Nanobody variants against a bacterial plasmid stabilization protein

Target, plasmid stabilization protein: MKIIILAVAEQELAEAILYYNSECPGLGYELALETKESLVRINSFPDAWPPFSRTTRRCLVNRFPYGILYRKNEDEIIVYGIMHLKRNPENWSKRLKEYLSERKD

Starting nanobody, numbered sequentially along the chain: EVQLVESGGGLVQPGGSLTLSCAASGFTSTPSIMAWYRQAPGKKRELVAGVTSSHSTFYMDSVKGRFTISRDNAKNSVYLQMNSLRAEDTAVYYCAAFSFREGFPLYWGQGTLVTVSS

Predicted complex (target, then binder):
């Protein structure tokens, strides 16, 4: 199954990695590895994680206060966000709506 | 296969400047992060500076104002301009790259030695 990470989610993870590396050497790399493991779990069991909205689910990243917001479409998994759990959930909804409104199929 | 090749290391006097370069090959997409780490003898490897594919930058405190990281996404290259070099900057400098689309591995170069000595 193909995993598509939206540019905004990719940037969120990259900034988090650099932040944790600046706080403690190697810590952001551990965040990256835990995120990879969560993406493997999503890819293996795409329907196993709690719903976040009507069309999205959230899988937690182990050891770090981060979640992966995604949607499964047929043969692909679309990651809308990789963000800190204490961020306002409404920002996720706006991001999803903007992405869907820009998609032309 | 992914390869990272550093260049630009050498011997320089205190207060001098060097530019480190790292060329990445074998990536199928632009790396999400490119960074420079360093390791002095007997010390742990530490992040010196990092830059995202959208050009957000991070620096360790001791190099802020002296070092500038930049990248060229078209060439998959990262650069570290090092100014006002000090003896404590002496280390092997490693280029690192991380790509979400390559299955989340962290790639390392073999390192380039920077020696700051009078």
């Amino acid at each position: 199954m193909k995993i598509i990470i939206l540019a905004v989610a990719e940037q969120e993870l990259a900034e988090a990695i650099l932040y944790y590396n600046s706080e403690c050497p190697g810590l952001g790399y551990e965040l990256a590895l835990e995120t990879k493991e969560s993406l493997v779990r999503i890819n293996s069991f795409p329907d196993a994680w709690p719903p976040f909205s009507r069309t999205t689910r959230r899988c937690l990243v182990n050891r770090f206060p981060y979640g992966i917001l995604y949607r499964k479409n047929e043969d692909e998994i679309i990651v809308y966000g990789i963000m800190h759990l204490k961020r306002n959930p409404e920002n996720w909804s706006k991001r999803l709506k903007e992405y869907l409104s820009e998609r032309k199929d | 296969e992914v390869q990272l090749v550093e260049s630009g290391g050498g011997l320089v006097q205190p207060g001098g400047s060097l530019t480190l370069s790292c060329a990445a090959s074998g990536f199928t997409s632009t790396p999400s992060i490119m960074a420079w780490y360093r390791q002095a003898p007997g010390k742990k490897r530490e992040l010196v500076a990092g830059v995202t594919s959208s050009h957000s930058t991070f620096y360790m405190d001791s190099v802020k104002g002296r070092f500038t990281i930049s990248r060229d996404n078209a060439k998959n290259s990262v650069y570290l301009q090092m100014n006002s070099l000090r003896a404590e900057d002496t280390a092997v400098y490693y280029c690192a790259a991380f790509s979400f689309r390559e299955g989340f591995p962290l790639y390392w170069g073999q390192g380039t030695l920077v020696t700051v000595s009078s």

All structures and effects on binding were a prediction model's presumably reasonable guesses, and none was measured.

Round 1. Leu106Trp in CDR3 underperformed the starting sequence in silico. The leucine had rested against target Tyr29, and with tryptophan the nanobody could not be placed reliably. The indole may have been too large for that spot.

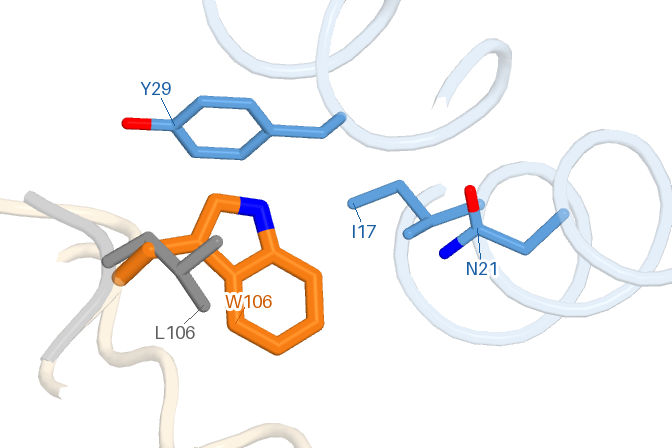
Leu106Trp overlaid on the parent pose near target Ile17, Asn21 and Tyr29, with the old side chain gray, the new one orange and target residues blue. Here and below, any dashes link polar atoms that lie close in one sampled model; the text goes by what most predictions agree on, which may be fewer bonds.

Round 2. Phe100Lys in CDR3 was predicted to be harmful. The ring had covered target Glu10, Leu13, Ala14 and Ile17, a mostly nonpolar helix face, while lysine gave no dependable pose. Any attraction to target Glu10 apparently could not replace the hydrophobic packing.

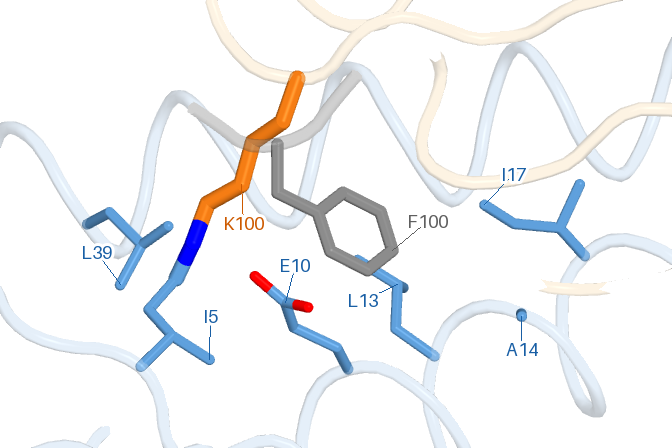
Phe100Lys beside target Glu10, Leu13, Ala14 and Ile17.

Round 3. Phe98Pro in CDR3 came out behind in the prediction. Phenylalanine had contacted target Ile17 and Ala32, and the variant's placement was uncertain. Proline restricts the backbone and lacks an amide hydrogen, so it may have distorted the base of the loop.

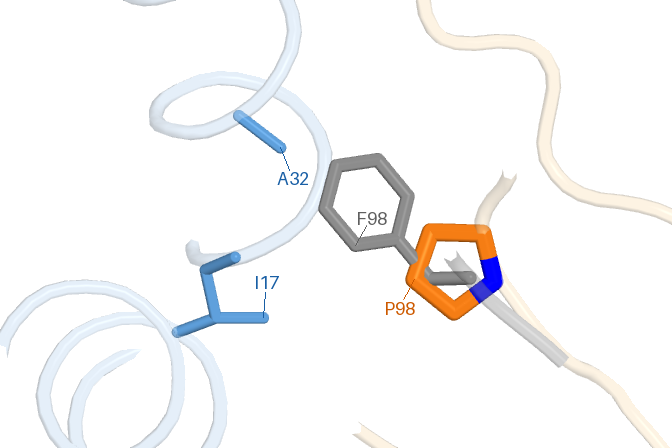
Phe98Pro overlaid on the parent pose, with target Ile17 and Ala32.

Round 4. Gly50Leu + Ser54Lys, both in CDR2, was inferior by the score. Binder Gly50 had just grazed target Leu18, and binder Ser54 had hydrogen-bonded to target Gln11. No convincing complex emerged. Crowding at the first position or loss of the bond at the second could have been responsible.

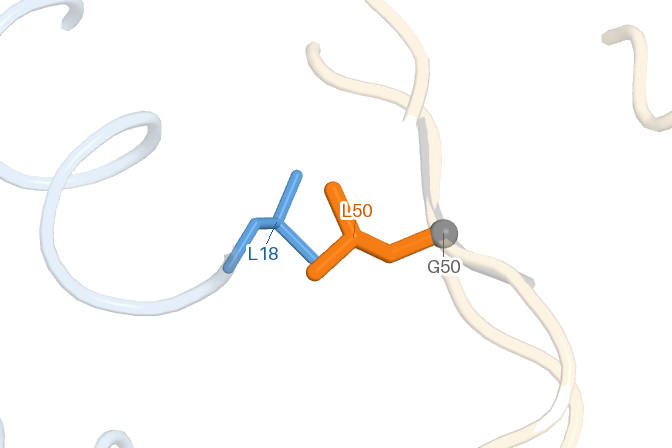
Gly50Leu overlaid on the parent pose, next to target Leu18.

Round 5. Gly103Ala in CDR3 underperformed in silico. The glycine backbone had hydrogen-bonded to target Lys36, whereas the variant had no reliable pose. Alanine has the same backbone groups, so this contact alone did not explain the result.

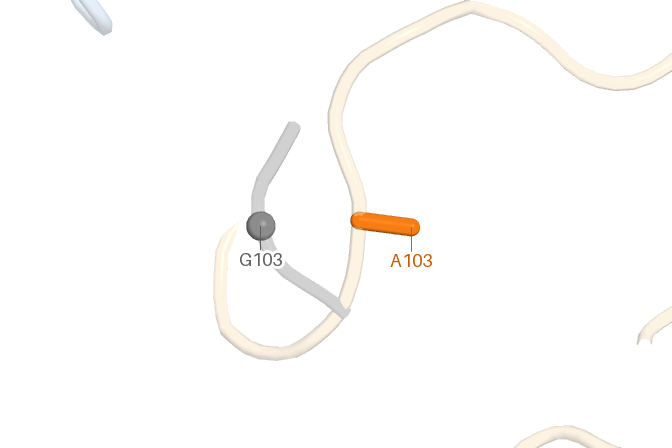
Gly103Ala overlaid on the parent pose.

Round 6. Phe104Tyr in CDR3 was predicted to be harmful. The ring had nestled among target Ile5, Leu13, Ala32, Thr35, Lys36 and Leu39. Tyrosine left the complex uncertain, plausibly because its hydroxyl was costly to bury in a largely hydrophobic pocket.

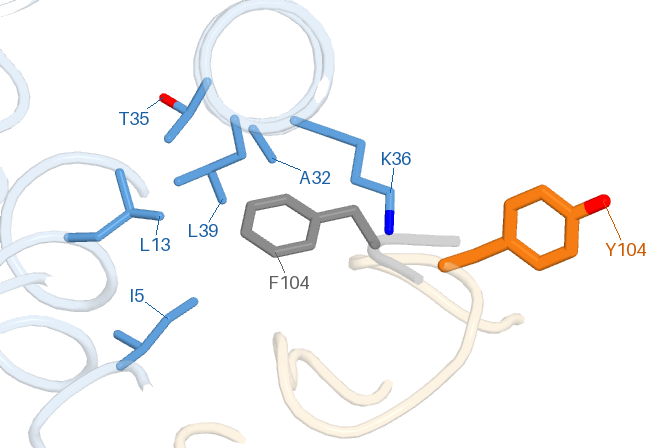
Phe104Tyr among target Ile5, Leu13, Ala32, Thr35, Lys36 and Leu39.

Round 7. Leu106Ser was inferior by the score, so the start remained the parent sequence. Serine offered little surface to replace leucine's contact with target Tyr29, and no trustworthy pose resulted. Together with round 1, this suggested a preference for a medium-sized hydrophobic side chain.

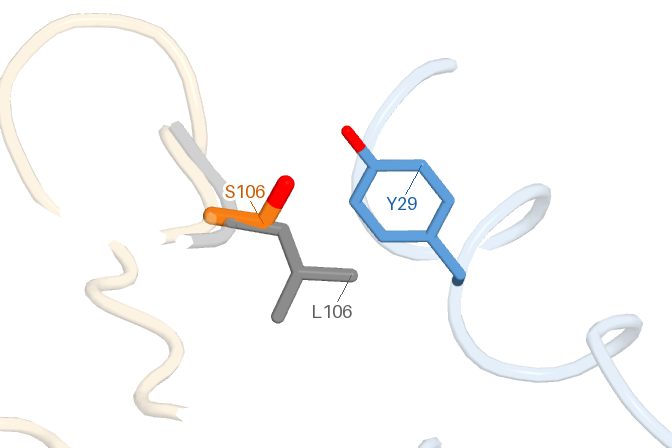
Leu106Ser overlaid on the parent pose, beside target Tyr29.

Round 8. Phe58Arg in CDR2 came out ahead in the prediction, and the variant became the parent sequence. Phenylalanine had lain against target Leu18 and Ser22; arginine kept both contacts and also reached target Tyr19. Its long, flexible chain probably followed the helix surface while leaving the charged tip accessible to water.

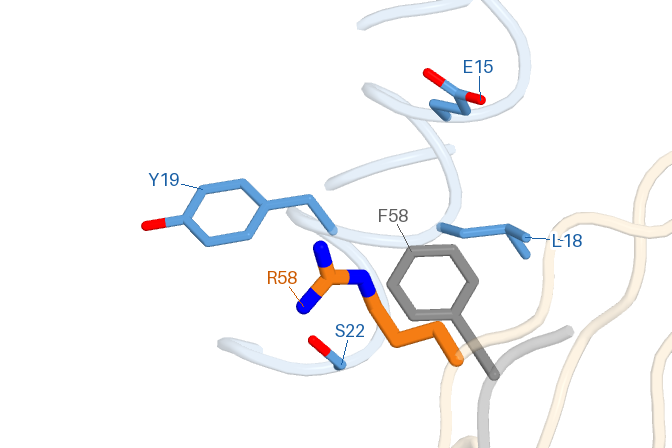
Phe58Arg with target Glu15, Leu18, Tyr19 and Ser22.

Round 9. Gly50Ile was far inferior to the parent sequence by the score. Glycine's glancing contact with target Leu18 gave way to an uncertain pose. Here, and possibly in round 4, a bulky side chain seemed to take up room that the target helix needed.

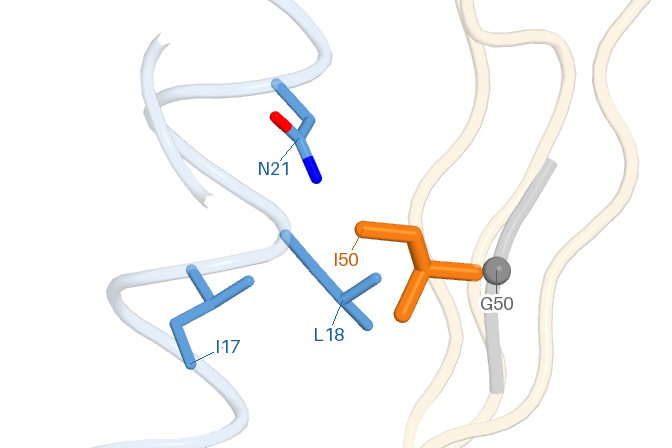
Gly50Ile overlaid on the parent pose, with target Ile17, Leu18 and Asn21.

Round 10. Arg58Thr + Arg101Asn fell far behind in the prediction. Binder Arg58 had touched target Leu18, Tyr19 and Ser22, and Arg101 in CDR3 had formed a salt bridge with target Glu10. The shorter, neutral replacements gave no dependable complex. Lost reach and lost charge pairing were both plausible causes and could not be separated.

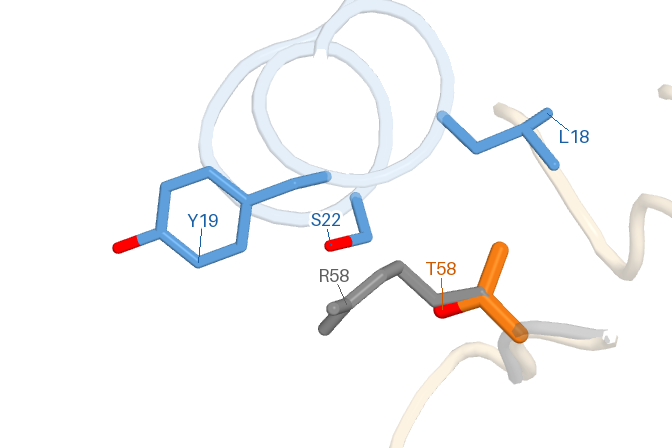
Arg58Thr near target Leu18, Tyr19 and Ser22.

Round 11. Phe100Arg was predicted to be very harmful. Without the ring against target Glu10, Leu13, Ala14 and Ile17, the nanobody was not placed with confidence. As with lysine, a positive side chain appeared ill-suited to this patch despite the neighboring acid.

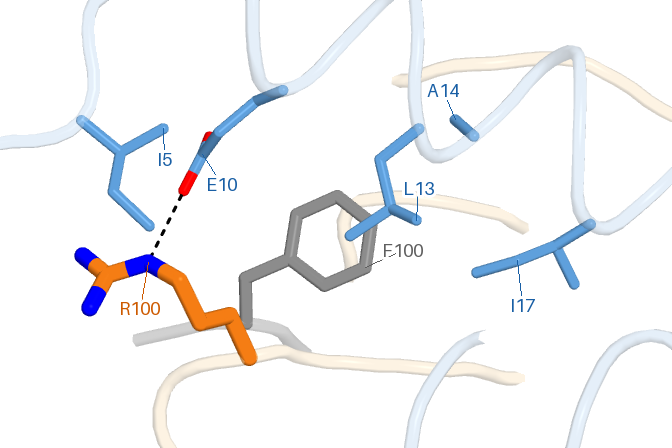
Phe100Arg facing target Glu10, Leu13, Ala14 and Ile17.

Round 12. Arg58Trp underperformed by a wide margin in silico. Arginine had stretched along target Leu18, Tyr19 and Ser22, but tryptophan yielded no credible pose. Size alone was apparently insufficient, perhaps because a broad, rigid ring could not follow the same path.

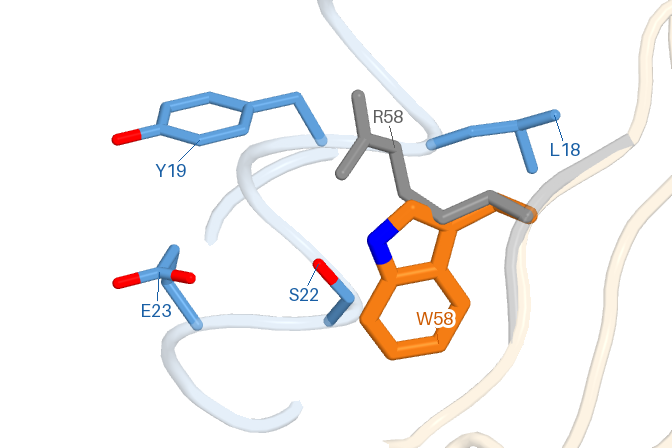
Arg58Trp overlaid on the parent pose, with target Leu18, Tyr19, Ser22 and Glu23.

Round 13. Ser54Gly outperformed the parent sequence in silico and was carried forward. Serine had hydrogen-bonded to target Gln11, and glycine engaged the same residue through its backbone. Glycine's conformational freedom may have let the CDR2 turn make this bond with less strain.

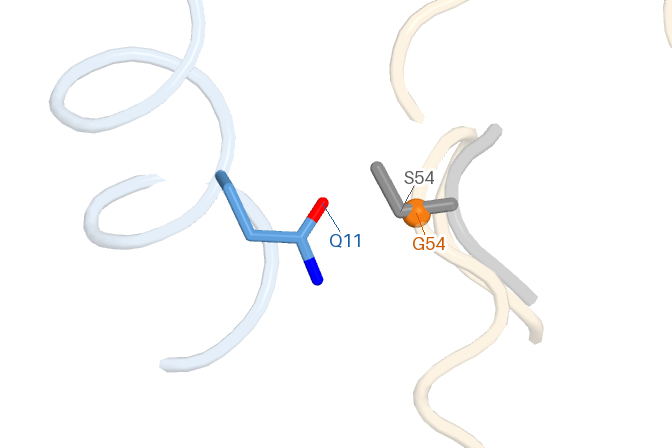
Ser54Gly next to target Gln11.

Round 14. Ser53Asn + Phe100Gly was far inferior by the score. Position 53 in CDR2 only brushed target Gln11 before and after. Binder Gly100 kept no stable contact where the ring had covered target Glu10, Leu13, Ala14 and Ile17. Binder Phe98 also lost its contact with target Tyr29, as did binder Phe104 with target Ala32. Removing the ring was the likelier cause, although this round did not isolate it.

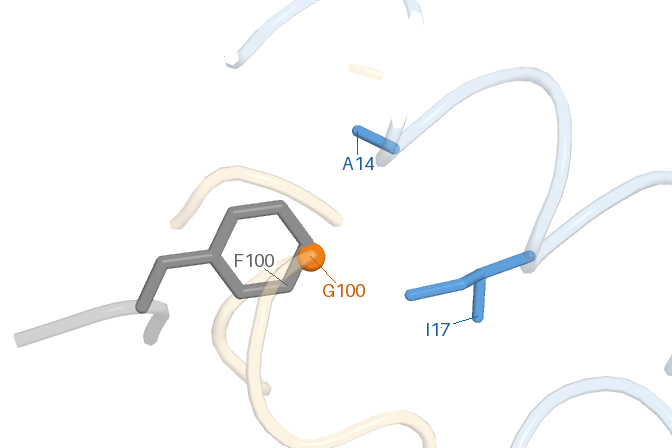
Phe100Gly with the parent nanobody overlaid on the new pose, near target Ala14 and Ile17.

Round 15. Arg58Asn came out far behind in the prediction. In the parent sequence, arginine had contacted target Leu18 and Tyr19, and asparagine retained only Leu18. The hydrogen bond from Ser32 in CDR1 to target Glu10 also disappeared. Asparagine was probably too short to span the patch.

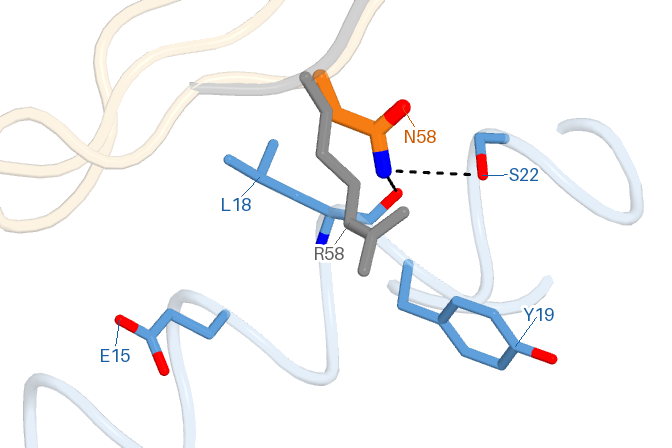
Arg58Asn with target Glu15, Leu18, Tyr19 and Ser22.

Round 16. Phe98Val + Gly103Trp was superior by the score, and both substitutions were kept. Binder Phe98 had touched target Ile17, Tyr29 and Ala32, of which valine retained only Tyr29. Binder Gly103 had by then only skimmed target Lys36, whereas tryptophan lay against target Ile3, Lys36 and Leu39. Hydrogen bonds were gained between framework Tyr37 and target Asn21, and between the backbones of binder Phe104 and Leu106 and target Tyr29. The indole may have reached hydrophobic surface that alanine could not in round 5, while the smaller valine may have let the loop settle. Neither substitution was tested alone.

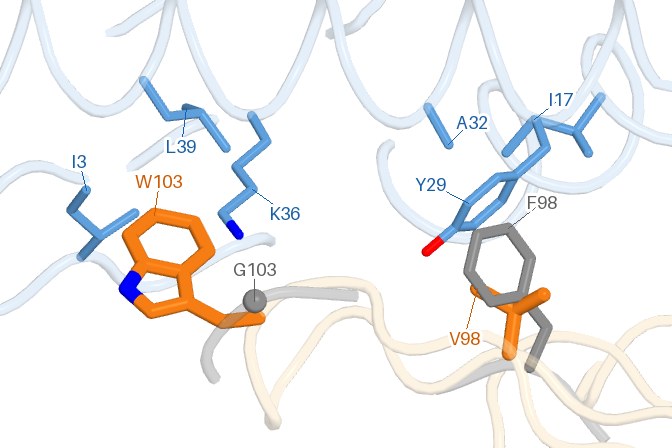
Phe98Val + Gly103Trp among target Ile3, Ile17, Tyr29, Ala32, Lys36 and Leu39.

The best-ranked variant carried Ser54Gly + Phe58Arg + Phe98Val + Gly103Trp. It far outperformed the start in silico, and its interface was predicted with confidence.

Final sequence: EVQLVESGGGLVQPGGSLTLSCAASGFTSTPSIMAWYRQAPGKKRELVAGVTSGHSTRYMDSVKGRFTISRDNAKNSVYLQMNSLRAEDTAVYYCAAVSFREWFPLYWGQGTLVTVSS

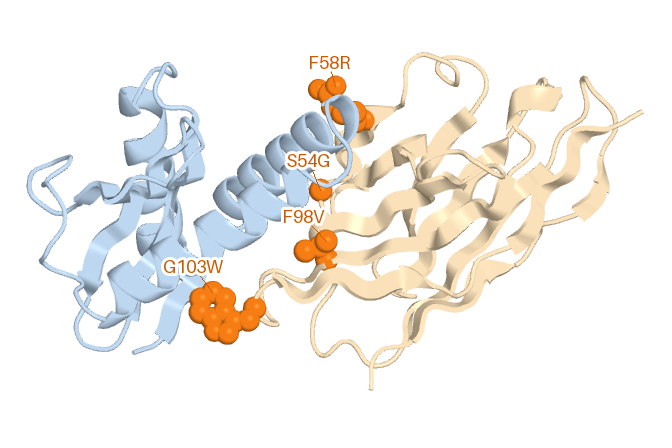
The whole final complex, with the target pale blue, the nanobody pale orange and side chains that differ from the start as orange spheres.

The predictions favored a hydrophobic CDR3 against the target's helices. Binder Phe100 covered target Leu13, Ala14 and Ile17, with Ile33 of CDR1 sharing that helix face. Binder Phe104 lay against target Leu13, Lys36 and Leu39, and the medium-sized binder Leu106 against target Tyr29. The binder's compact Val98 and large aromatic Trp103 were favored as a pair.

In CDR2, the predictions favored glycine at positions 50 and 54 and a long, flexible arginine at 58. Hydrogen bonds completed the modelled interface: binder Ser32 to target Glu10, binder Thr52, Ser53 and Gly54 to target Gln11, binder Ser56 to target Glu15, and binder Tyr37 to target Asn21.

On the binder, the predictions disfavored bulk at 50, short polar or aromatic side chains in place of Arg58, proline at 98, positive charge in place of the ring at 100, alanine at 103, an added hydroxyl at 104, and tryptophan or serine at 106.